User: The target is a thioredoxin family protein from Actinomycetota, possibly a single domain of it: MRIDLLHVADCPNLVVSRDRVVMALGRAGAAATVHEREVTTPEEAERSGMSGSPTILIDGLDPFRGAGPSLTCRLYRSGDTVEGAPPLDALIEAFTR

The starting binder is an antibody Fv: VH: EVQLQESGPGLVKPSETLSLTCTVSGDSSKFNPWNWIRQPPGRALEWMGYIFLKSYTVYSLSLRSRITISRDTSKNQYSLRLSSVTAADTAMYYCALLVYGDRLFYYWGQGTTVTVSS VL: DIVLTQSPSSLSASVGDRVTITCRASESISDAFNDYLHWFQQKPGKAPKLLIYLADLLQSGVPSRFSGSGSGTDFTLTISSLQPEDFATYYCQQEFSGVFTFGQGTKLEIK

Structure prediction before any mutation:
């Protein structure tokens, strides 16, 4: 399984997102290669499928069907809270399918 | 608290370049996109574009060929240049800060009116 | 492009009334996590003020008589008991796919 972690330069949510990807892979018992890719232009966001920073791709597909190309923060809502990194439980679920 | 103030000429001649500056105080984050949004008289708001980090720019499709947004972080300023203006560019111009962590336009300047006329 | 159509374009109401304003998107503006629809209030000569974000989350400092609902293409702003300061123009705004568009506005006037 290939995981791409797409982000903008100096994304404030990159460290949290990376840590959650590693944790979720361990919890799911999944083996994967993780590749971080910096995206710098709207055209690159469109070509890569980055729908805000950070975006996770599993074998080239966005498991969360992002809102379309964007260089801004990607929002991950859970109930009444909104954060800029994928929720751990959502990642575990995505990696176990 | 974050405050934004637009400045620049209120009158611009057709075919010339509209040039505005926004001065920002109280914003300590380099991750917040700095936006220009305009509103023609009696009409809807129109997002024009933003600058993000040092030089990442995103422009609306309709303005992409005529617009430049730039940032001078040493002065806490960013600017708008819109070339080849026509009467259709007459509007109230706002600078606005998109808060990166939640992508909301929470902070707006008071606006400055620009009239394009001979 | 995603077009937001607000309804009604204007309405008259009295202090204490319950008011409902709708916003319809030309295509879905929701993904797995979010409904990318926000509501703003604008008074004459003033910049817009954020009221509701992500369809139904109340911005800090906004009175609880304001509420939002909806998902996909159909969204509603509700003011449960109108106050004198609520007479303004209301805009919905979407941010799906990194392009920001606004509805045409709903002018709320005192009856």
């Amino acid at each position: 399984m290939r995981i791409d972690l797409l982000h903008v330069a100096d994304c404030p949510n990159l460290v949290v997102s990376r840590d959650r990807v590693v944790m979720a892979l361990g919890r799911a018992g999944a083996a994967a290669t993780v590749h971080e890719r910096e995206v710098t232009t709207p055209e690159e966001a469109e070509r890569s499928g980055m729908s805000g920073s950070p975006t996770i791709l599993i074998d080239g597909l966005d498991p969360f069907r992002g809102a379309g190309p964007s260089l801004t923060c990607r929002l991950y809502r859970s109930g009444d809270t909104v954060e800029g990194a994928p929720p751990l439980d959502a990642l575990i679920e995505a990696f176990t399918r | 608290e974050v405050q934004l103030q637009e400045s620049g000429p209120g009158l611009v001649k057709p075919s010339e370049t509209l040039s505005l500056t926004c001065t920002v105080s109280g914003d300590s984050s380099k991750f917040n996109p700095w936006n220009w949004i305009r509103q023609p008289p009696g009409r809807a708001l129109e997002w024009m574009g933003y600058i993000f980090l040092k030089s990442y720019t995103v422009y609306s499709l309709s303005l992409r060929s005529r617009i430049t947004i730039s940032r001078d972080t040493s002065k806490n300023q960013y600017s708008l240049r819109l070339s080849s203006v026509t009467a259709a560019d007459t509007a109230m111009y706002y600078c606005a800060l998109l808060v990166y962590g939640d992508r909301l336009f929470y902070y707006w300047g008071q606006g400055t009116t620009v009239t394009v006329s001979s | 492009d995603i077009v937001l159509t607000q309804s009604p374009s204007s309405l008259s109401a009295s202090v204490g009334d319950r008011v409902t304003i709708t916003c319809r998107a030309s295509e879905s503006i929701s993904d797995a996590f979010n409904d990318y629809l926000h509501w703003f209030q604008q008074k004459p000569g003033k910049a817009p003020k954020l009221l509701i974000y992500l369809a139904d989350l109340l911005q800090s400092g906004v009175p609880s008589r304001f509420s939002g609902s909806g998902s996909g293409t159909d969204f509603t702003l509700t003011i449960s008991s109108l106050q004198p300061e609520d007479f303004a123009t209301y805009y919905c705004q979407q941010e799906f796919s990194g392009v920001f568009t606004f509805g045409q506005g709903t002018k709320l006037e005192i009856k």

Where does it sit?

Model: It covers the target's loops around V8–P12 and F64–L75, reaching strand residue R77 and helix residue A90. Numbering runs sequentially along each chain. All structures and binding outcomes here are computed, not measured. Each variant is compared with the template, the best design so far.

User: Light-chain F33 in CDR-L1 rests against target F64, Y76, P87 and A90. Does F33D make a better binder?

Model: No, a far worse one is predicted, with no reliable bound structure. Aspartate likely pays heavily for burying its charge in this hydrophobic patch.

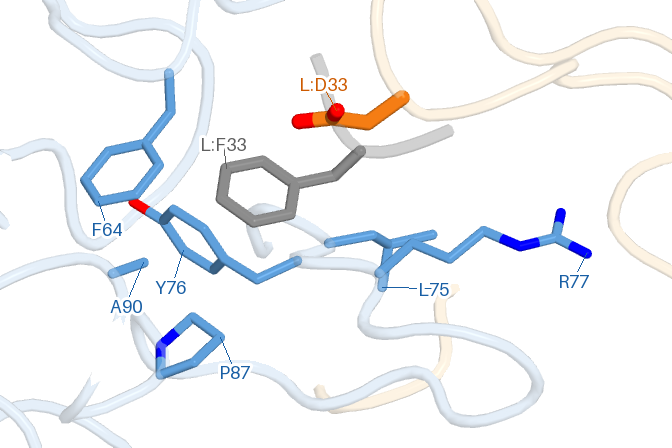
Light-chain F33D near target F64, Y76, P87 and A90, with the old side chain gray, the new one orange and target residues blue. The close-ups each come from a single predicted structure, whose polar contacts are dashed; the text counts only contacts that most of the models share.

User: Heavy-chain Y100 in CDR-H3 contacts target P12 and C73. Explain what Y100R does.

Model: It enhances predicted binding and becomes the template. Arginine hydrogen-bonds to the target's C73 backbone and lies against L75, which heavy-chain L104 now meets too. A long, flexible hydrogen-bond donor seems to suit this spot.

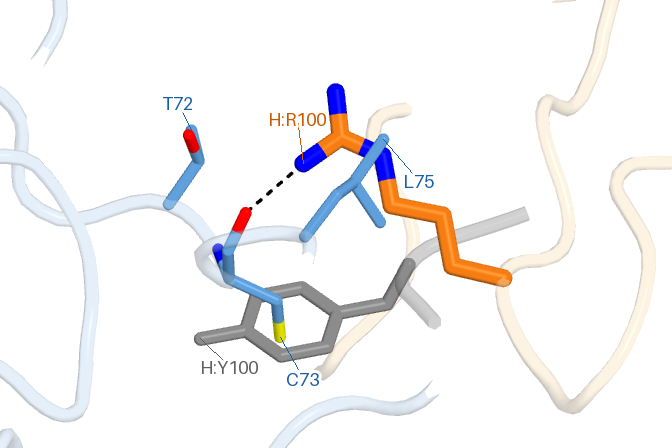
Heavy-chain Y100R near target C73 and L75, with the old binder overlaid on the new pose.

User: Light-chain F96 in CDR-L3 touches target A67. What is expected of F96Y?

Model: Binding is expected to be about the same, so the template stays. The ring still meets A67, and the hydroxyl finds no evident partner.

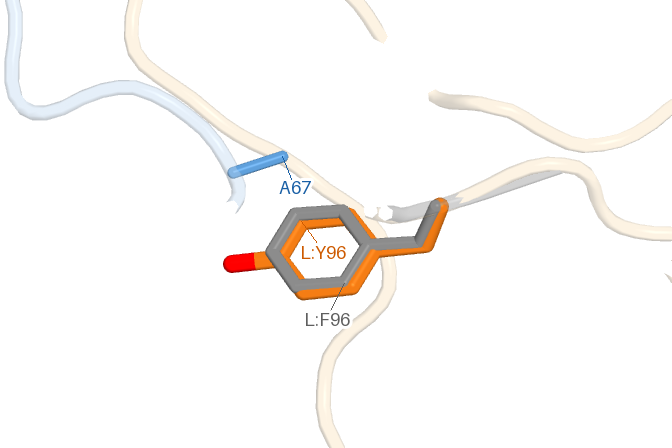
Light-chain F96Y beside target A67.

User: Heavy-chain D102 in CDR-H3 shares a backbone hydrogen bond with target V82. Rank D102N against the template.

Model: They look equivalent in the prediction, and the template stays. The bond needs no particular side chain and survives, though heavy-chain L104 leaves target L75.

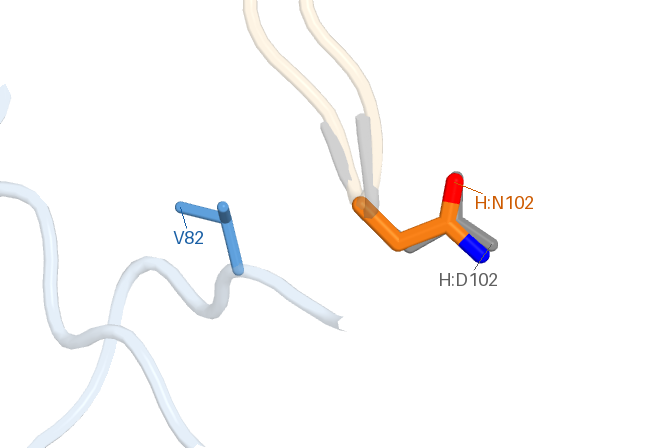
Heavy-chain D102N beside target V82.

User: Light-chain Y36 in CDR-L1 grazes target A67 and L75, while light-chain F96 contacts A67. Does Y36L/F96Y improve the binder?

Model: Yes, it is predicted to, and both mutations carry forward. Their own contacts persist, while light-chain N34 and S97 gain hydrogen bonds to the target backbone at R77 and A67, respectively. Since F96Y alone looks neutral, the smaller leucine, alone or with tyrosine, may let the loops settle closer.

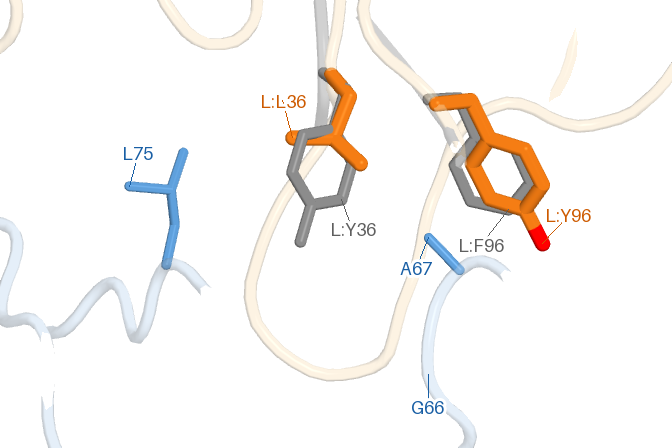
Light-chain Y36L/F96Y near target G66, A67 and L75.

User: Light-chain A32 in CDR-L1 touches target F64, with a hydrogen bond between their backbones. Explain the effect of A32S.

Model: It strengthens modelled binding and joins the template. Serine contacts target F64 and R65, bonding to R65's backbone through both its own backbone and its hydroxyl. That small added donor likely anchors the loop.

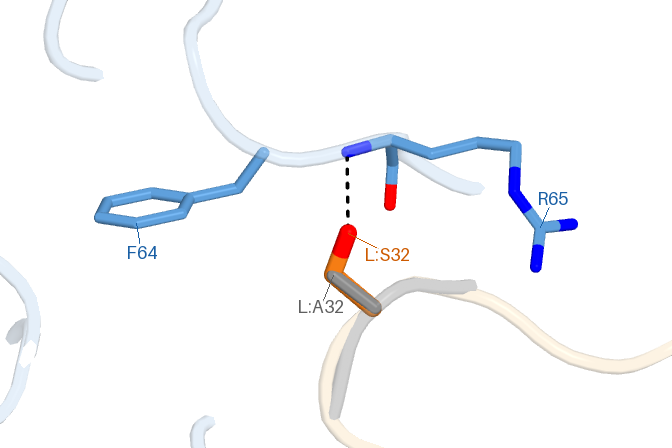
Light-chain A32S beside target F64 and R65.

User: Heavy-chain L104 in CDR-H3 contacts target V82, light-chain framework Y53 brushes it, and light-chain F33 covers the F64 patch. What should I expect from heavy-chain L104I with light-chain F33G/Y53L?

Model: Predicted binding is much weaker. Isoleucine adds target L75 and leucine still brushes V82, but glycine hardly reaches F64, and hydrogen bonds to V82 and R65 are lost. The emptied patch is a plausible cause, though no mutation is isolated.

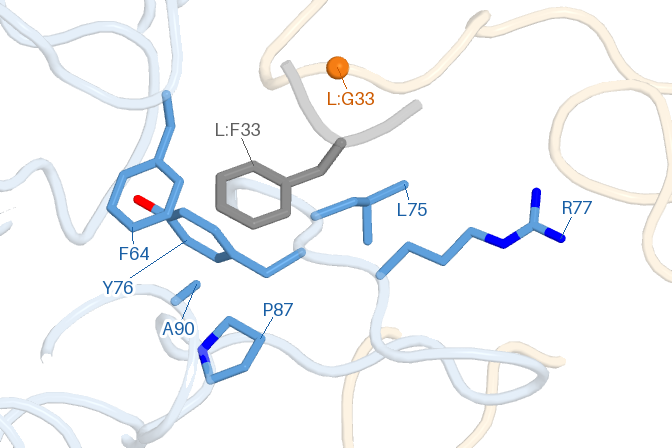
Light-chain F33G near target F64, Y76, P87 and A90.

User: Heavy-chain F52 in CDR-H2 lies against target L71, T72 and C73, and heavy-chain G101 in CDR-H3 skims V82. How does F52W/G101T rank?

Model: The template is predicted to bind more strongly. Tryptophan loses target L71, while threonine only skims V82 and E83. The larger ring may fit poorly, or CDR-H3 may need glycine's flexibility.

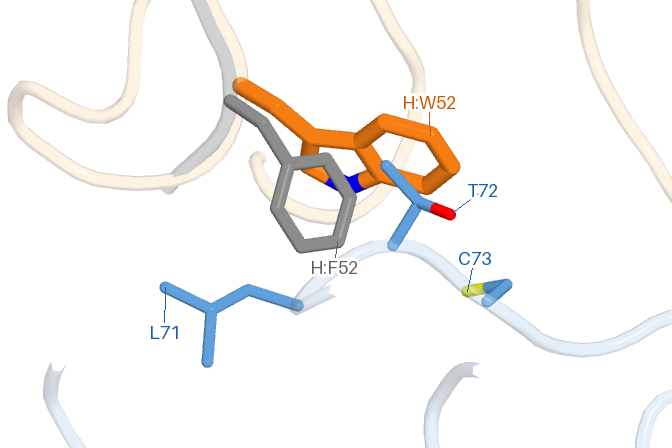
Heavy-chain F52W near target L71, T72 and C73.

User: Light-chain D31 in CDR-L1 sits against target G66. Is D31K an improvement?

Model: No, predicted binding is far worse, and the complex cannot be modelled with confidence. Lysine may be too long here, or repelled by the target's R65 and R74.

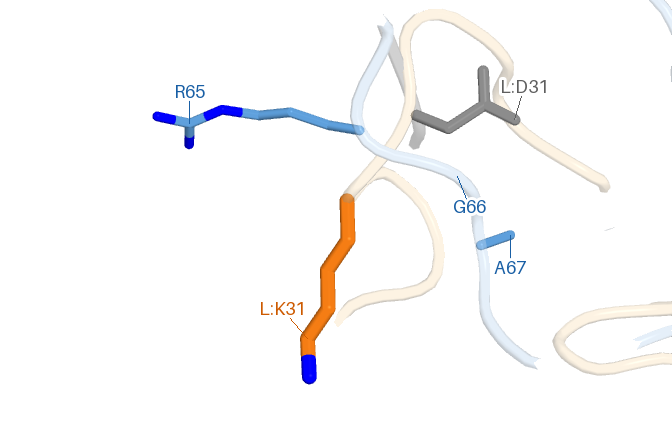
Light-chain D31K near target R65, G66 and A67.

User: Heavy-chain L53 in CDR-H2 touches target V8. Explain what L53G does.

Model: It impairs predicted binding. Glycine makes no lasting contact, so it gives up a hydrophobic surface and may also loosen the loop.

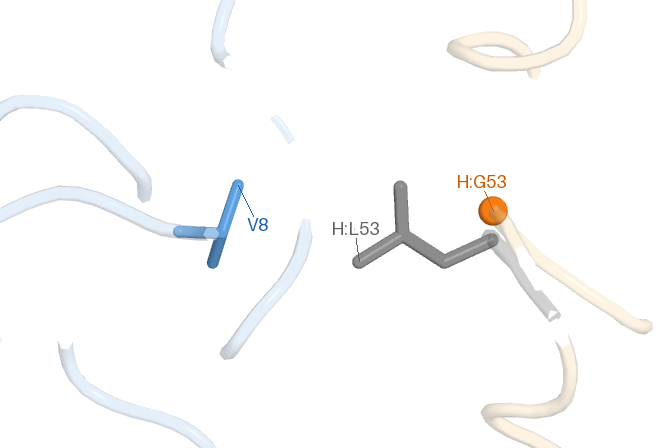
Heavy-chain L53G beside target V8.

User: Heavy-chain R100 engages target C73 and L75, light-chain S30 in CDR-L1 has a backbone hydrogen bond to R65, and light-chain E95 in CDR-L3 grazes L75. What is expected of heavy-chain R100A with light-chain S30Y/E95M?

Model: Binding is expected to be greatly diminished. Alanine and methionine only graze target L75, tyrosine holds no contact, and light-chain N34 loses L75 and R77. Losing several hydrogen bonds together likely explains the drop.

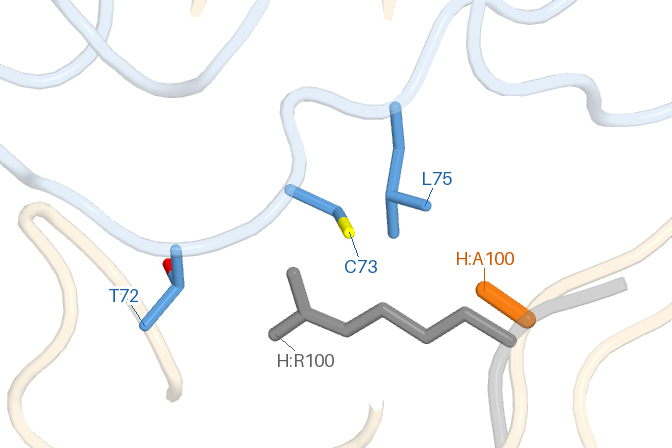
Heavy-chain R100A near target T72, C73 and L75.

User: Heavy-chain P33 in CDR-H1 has no consistent contact, while heavy-chain D102 and L104 both engage target V82. Rank P33L/D102K/L104I against the template.

Model: The variant appears stronger in the model and becomes the template. Leucine reaches target T72, lysine only brushes V82, and isoleucine brushes L75. Heavy-chain F52 and L53 lose target C73 and V8, respectively. The added packing may help, but contacts alone do not explain the gain or single out a mutation.

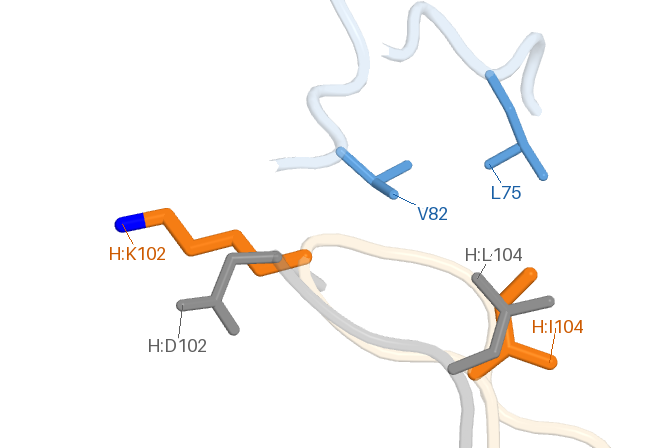
Heavy-chain D102K/L104I near target L75 and V82.

User: Light-chain D31 meets target G66, and light-chain F33 meets F64, Y76, P87 and A90. Does D31E/F33Y bind better?

Model: No, much worse by prediction. Glutamate gains a salt bridge to target R74, but tyrosine trades Y76, P87 and A90 for R77. The patch may reject a hydroxyl, or the longer glutamate may displace the loop.

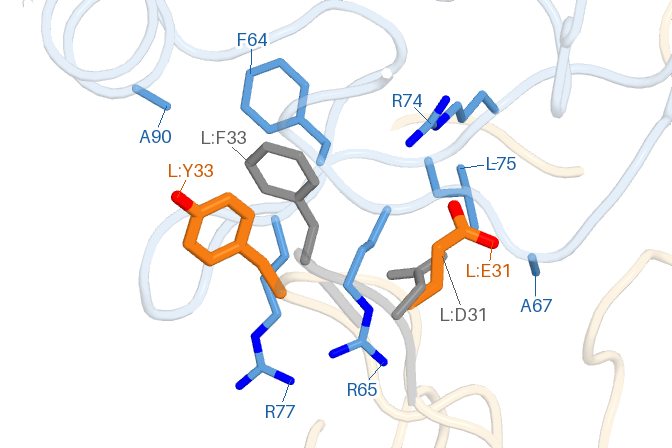
Light-chain D31E/F33Y near target F64, R74, R77 and A90.

User: Heavy-chain F52 now contacts target L71 and T72. Explain the effect of F52S.

Model: It sharply weakens predicted binding. Serine keeps neither contact, and the salt bridge with target D10 passes from heavy-chain K30 to K54. The phenyl ring seems to supply packing that a small polar group cannot.

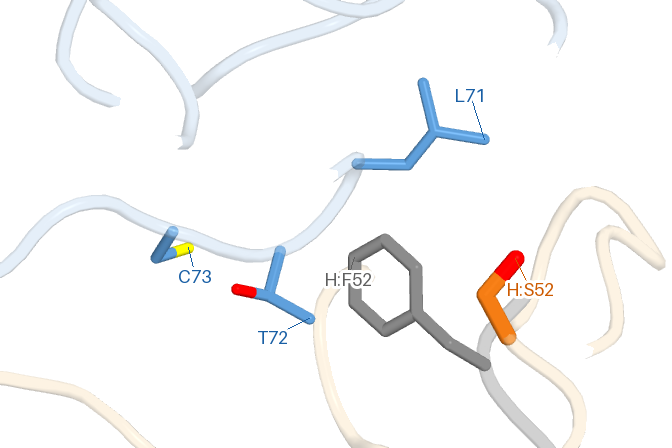
Heavy-chain F52S near target L71, T72 and C73.

User: Heavy-chain Y56 in CDR-H2 covers target P42, L71 and T72, light-chain L57 in CDR-L2 contacts R77 and D80, and light-chain S97 in CDR-L3 skims A67. What is the outlook for heavy-chain Y56N with light-chain L57I/S97A?

Model: Binding is predicted to be far weaker. Isoleucine keeps its contacts, and alanine gains target G68 and a backbone bond with A67. Asparagine, however, scarcely reaches L71, and the D10 salt bridge disappears. The missing ring is a suspect, though it is not tested alone.

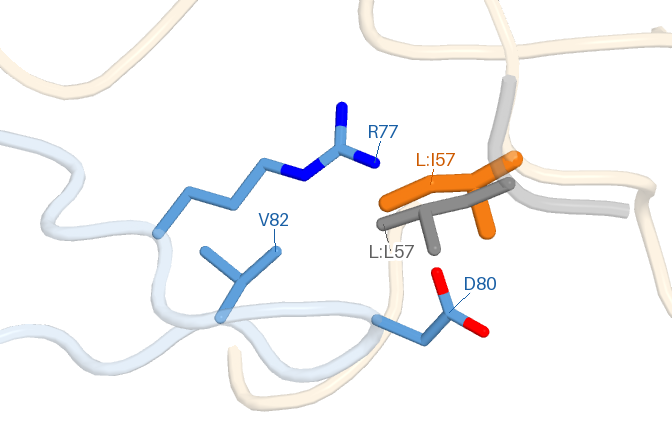
Light-chain L57I near target R77, D80 and V82.

User: Heavy-chain R100 bonds to target C73 and contacts L75, which heavy-chain I104 brushes. Which binds more strongly, R100P/I104L or the template?

Model: The template, according to the prediction. Proline touches target C73 and leucine contacts L75, but proline cannot donate the hydrogen bond, which may outweigh that packing.

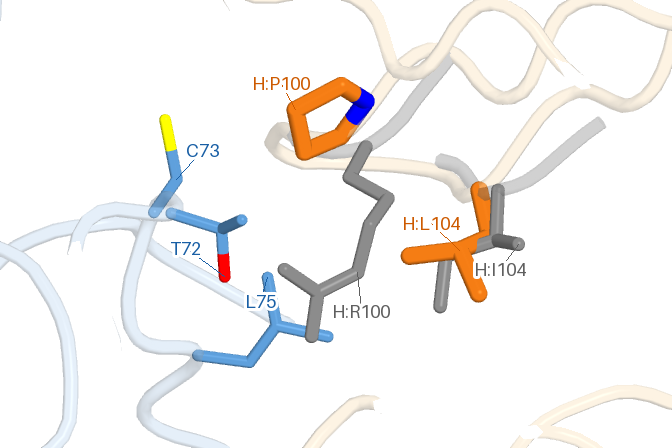
Heavy-chain R100P/I104L near target T72, C73 and L75.

User: Heavy-chain W34 in CDR-H1 has no stable contact, light-chain S32 engages target F64 and R65, and light-chain L36 grazes A67. Does heavy-chain W34Y with light-chain S32A/L36F help?

Model: No, it is predicted to bind far worse. Tyrosine makes no stable contact either, phenylalanine grazes target L75, and alanine keeps only F64. Losing the R65 bonds likely contributes, consistent with the earlier gain from A32S.

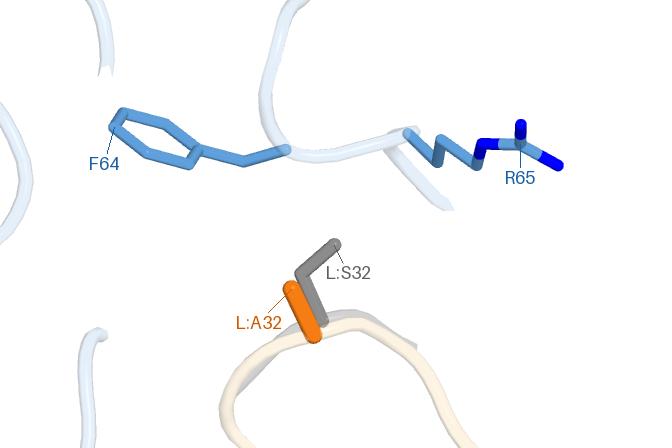
Light-chain S32A beside target F64 and R65.

User: Which design is best overall?

Model: The one with heavy-chain P33L/Y100R/D102K/L104I and light-chain A32S/Y36L/F96Y. Its interface is confidently modelled, and its predicted binding is far better than the start's: VH: EVQLQESGPGLVKPSETLSLTCTVSGDSSKFNLWNWIRQPPGRALEWMGYIFLKSYTVYSLSLRSRITISRDTSKNQYSLRLSSVTAADTAMYYCALLVRGKRIFYYWGQGTTVTVSS VL: DIVLTQSPSSLSASVGDRVTITCRASESISDSFNDLLHWFQQKPGKAPKLLIYLADLLQSGVPSRFSGSGSGTDFTLTISSLQPEDFATYYCQQEYSGVFTFGQGTKLEIK

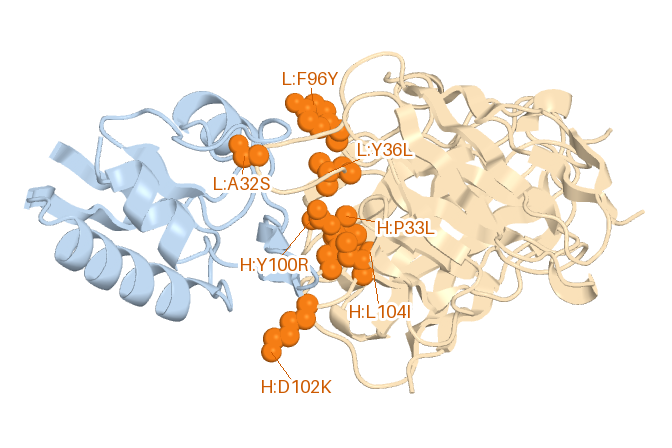
The final complex, with the target pale blue, the binder pale orange and side chains that differ from the start as orange spheres.

User: What does this target want from a binder?

Model: The predictions favor aromatic packing at two sites. Light-chain F33 covers the hydrophobic patch of target F64, Y76, P87 and A90, while heavy-chain F52 and Y56 cover target L71 and T72, with heavy-chain Y50 and L33 also on T72.

They also favor hydrogen-bond donors facing the target's backbone: long heavy-chain R100 at C73 and small light-chain S32 at R65. Light-chain N34 bonds to target L75 as well, and salt bridges join heavy-chain K30 to target D10 and light-chain D56 to target R77, though these three binder residues are never varied.

The predictions argue against charge at light-chain 33, lysine in place of light-chain D31, serine at heavy-chain 52 and glycine at heavy-chain 53. Less certainly, because the mutations come in groups, they disfavor any other replacement tried for light-chain F33 or heavy-chain F52, Y56 and R100.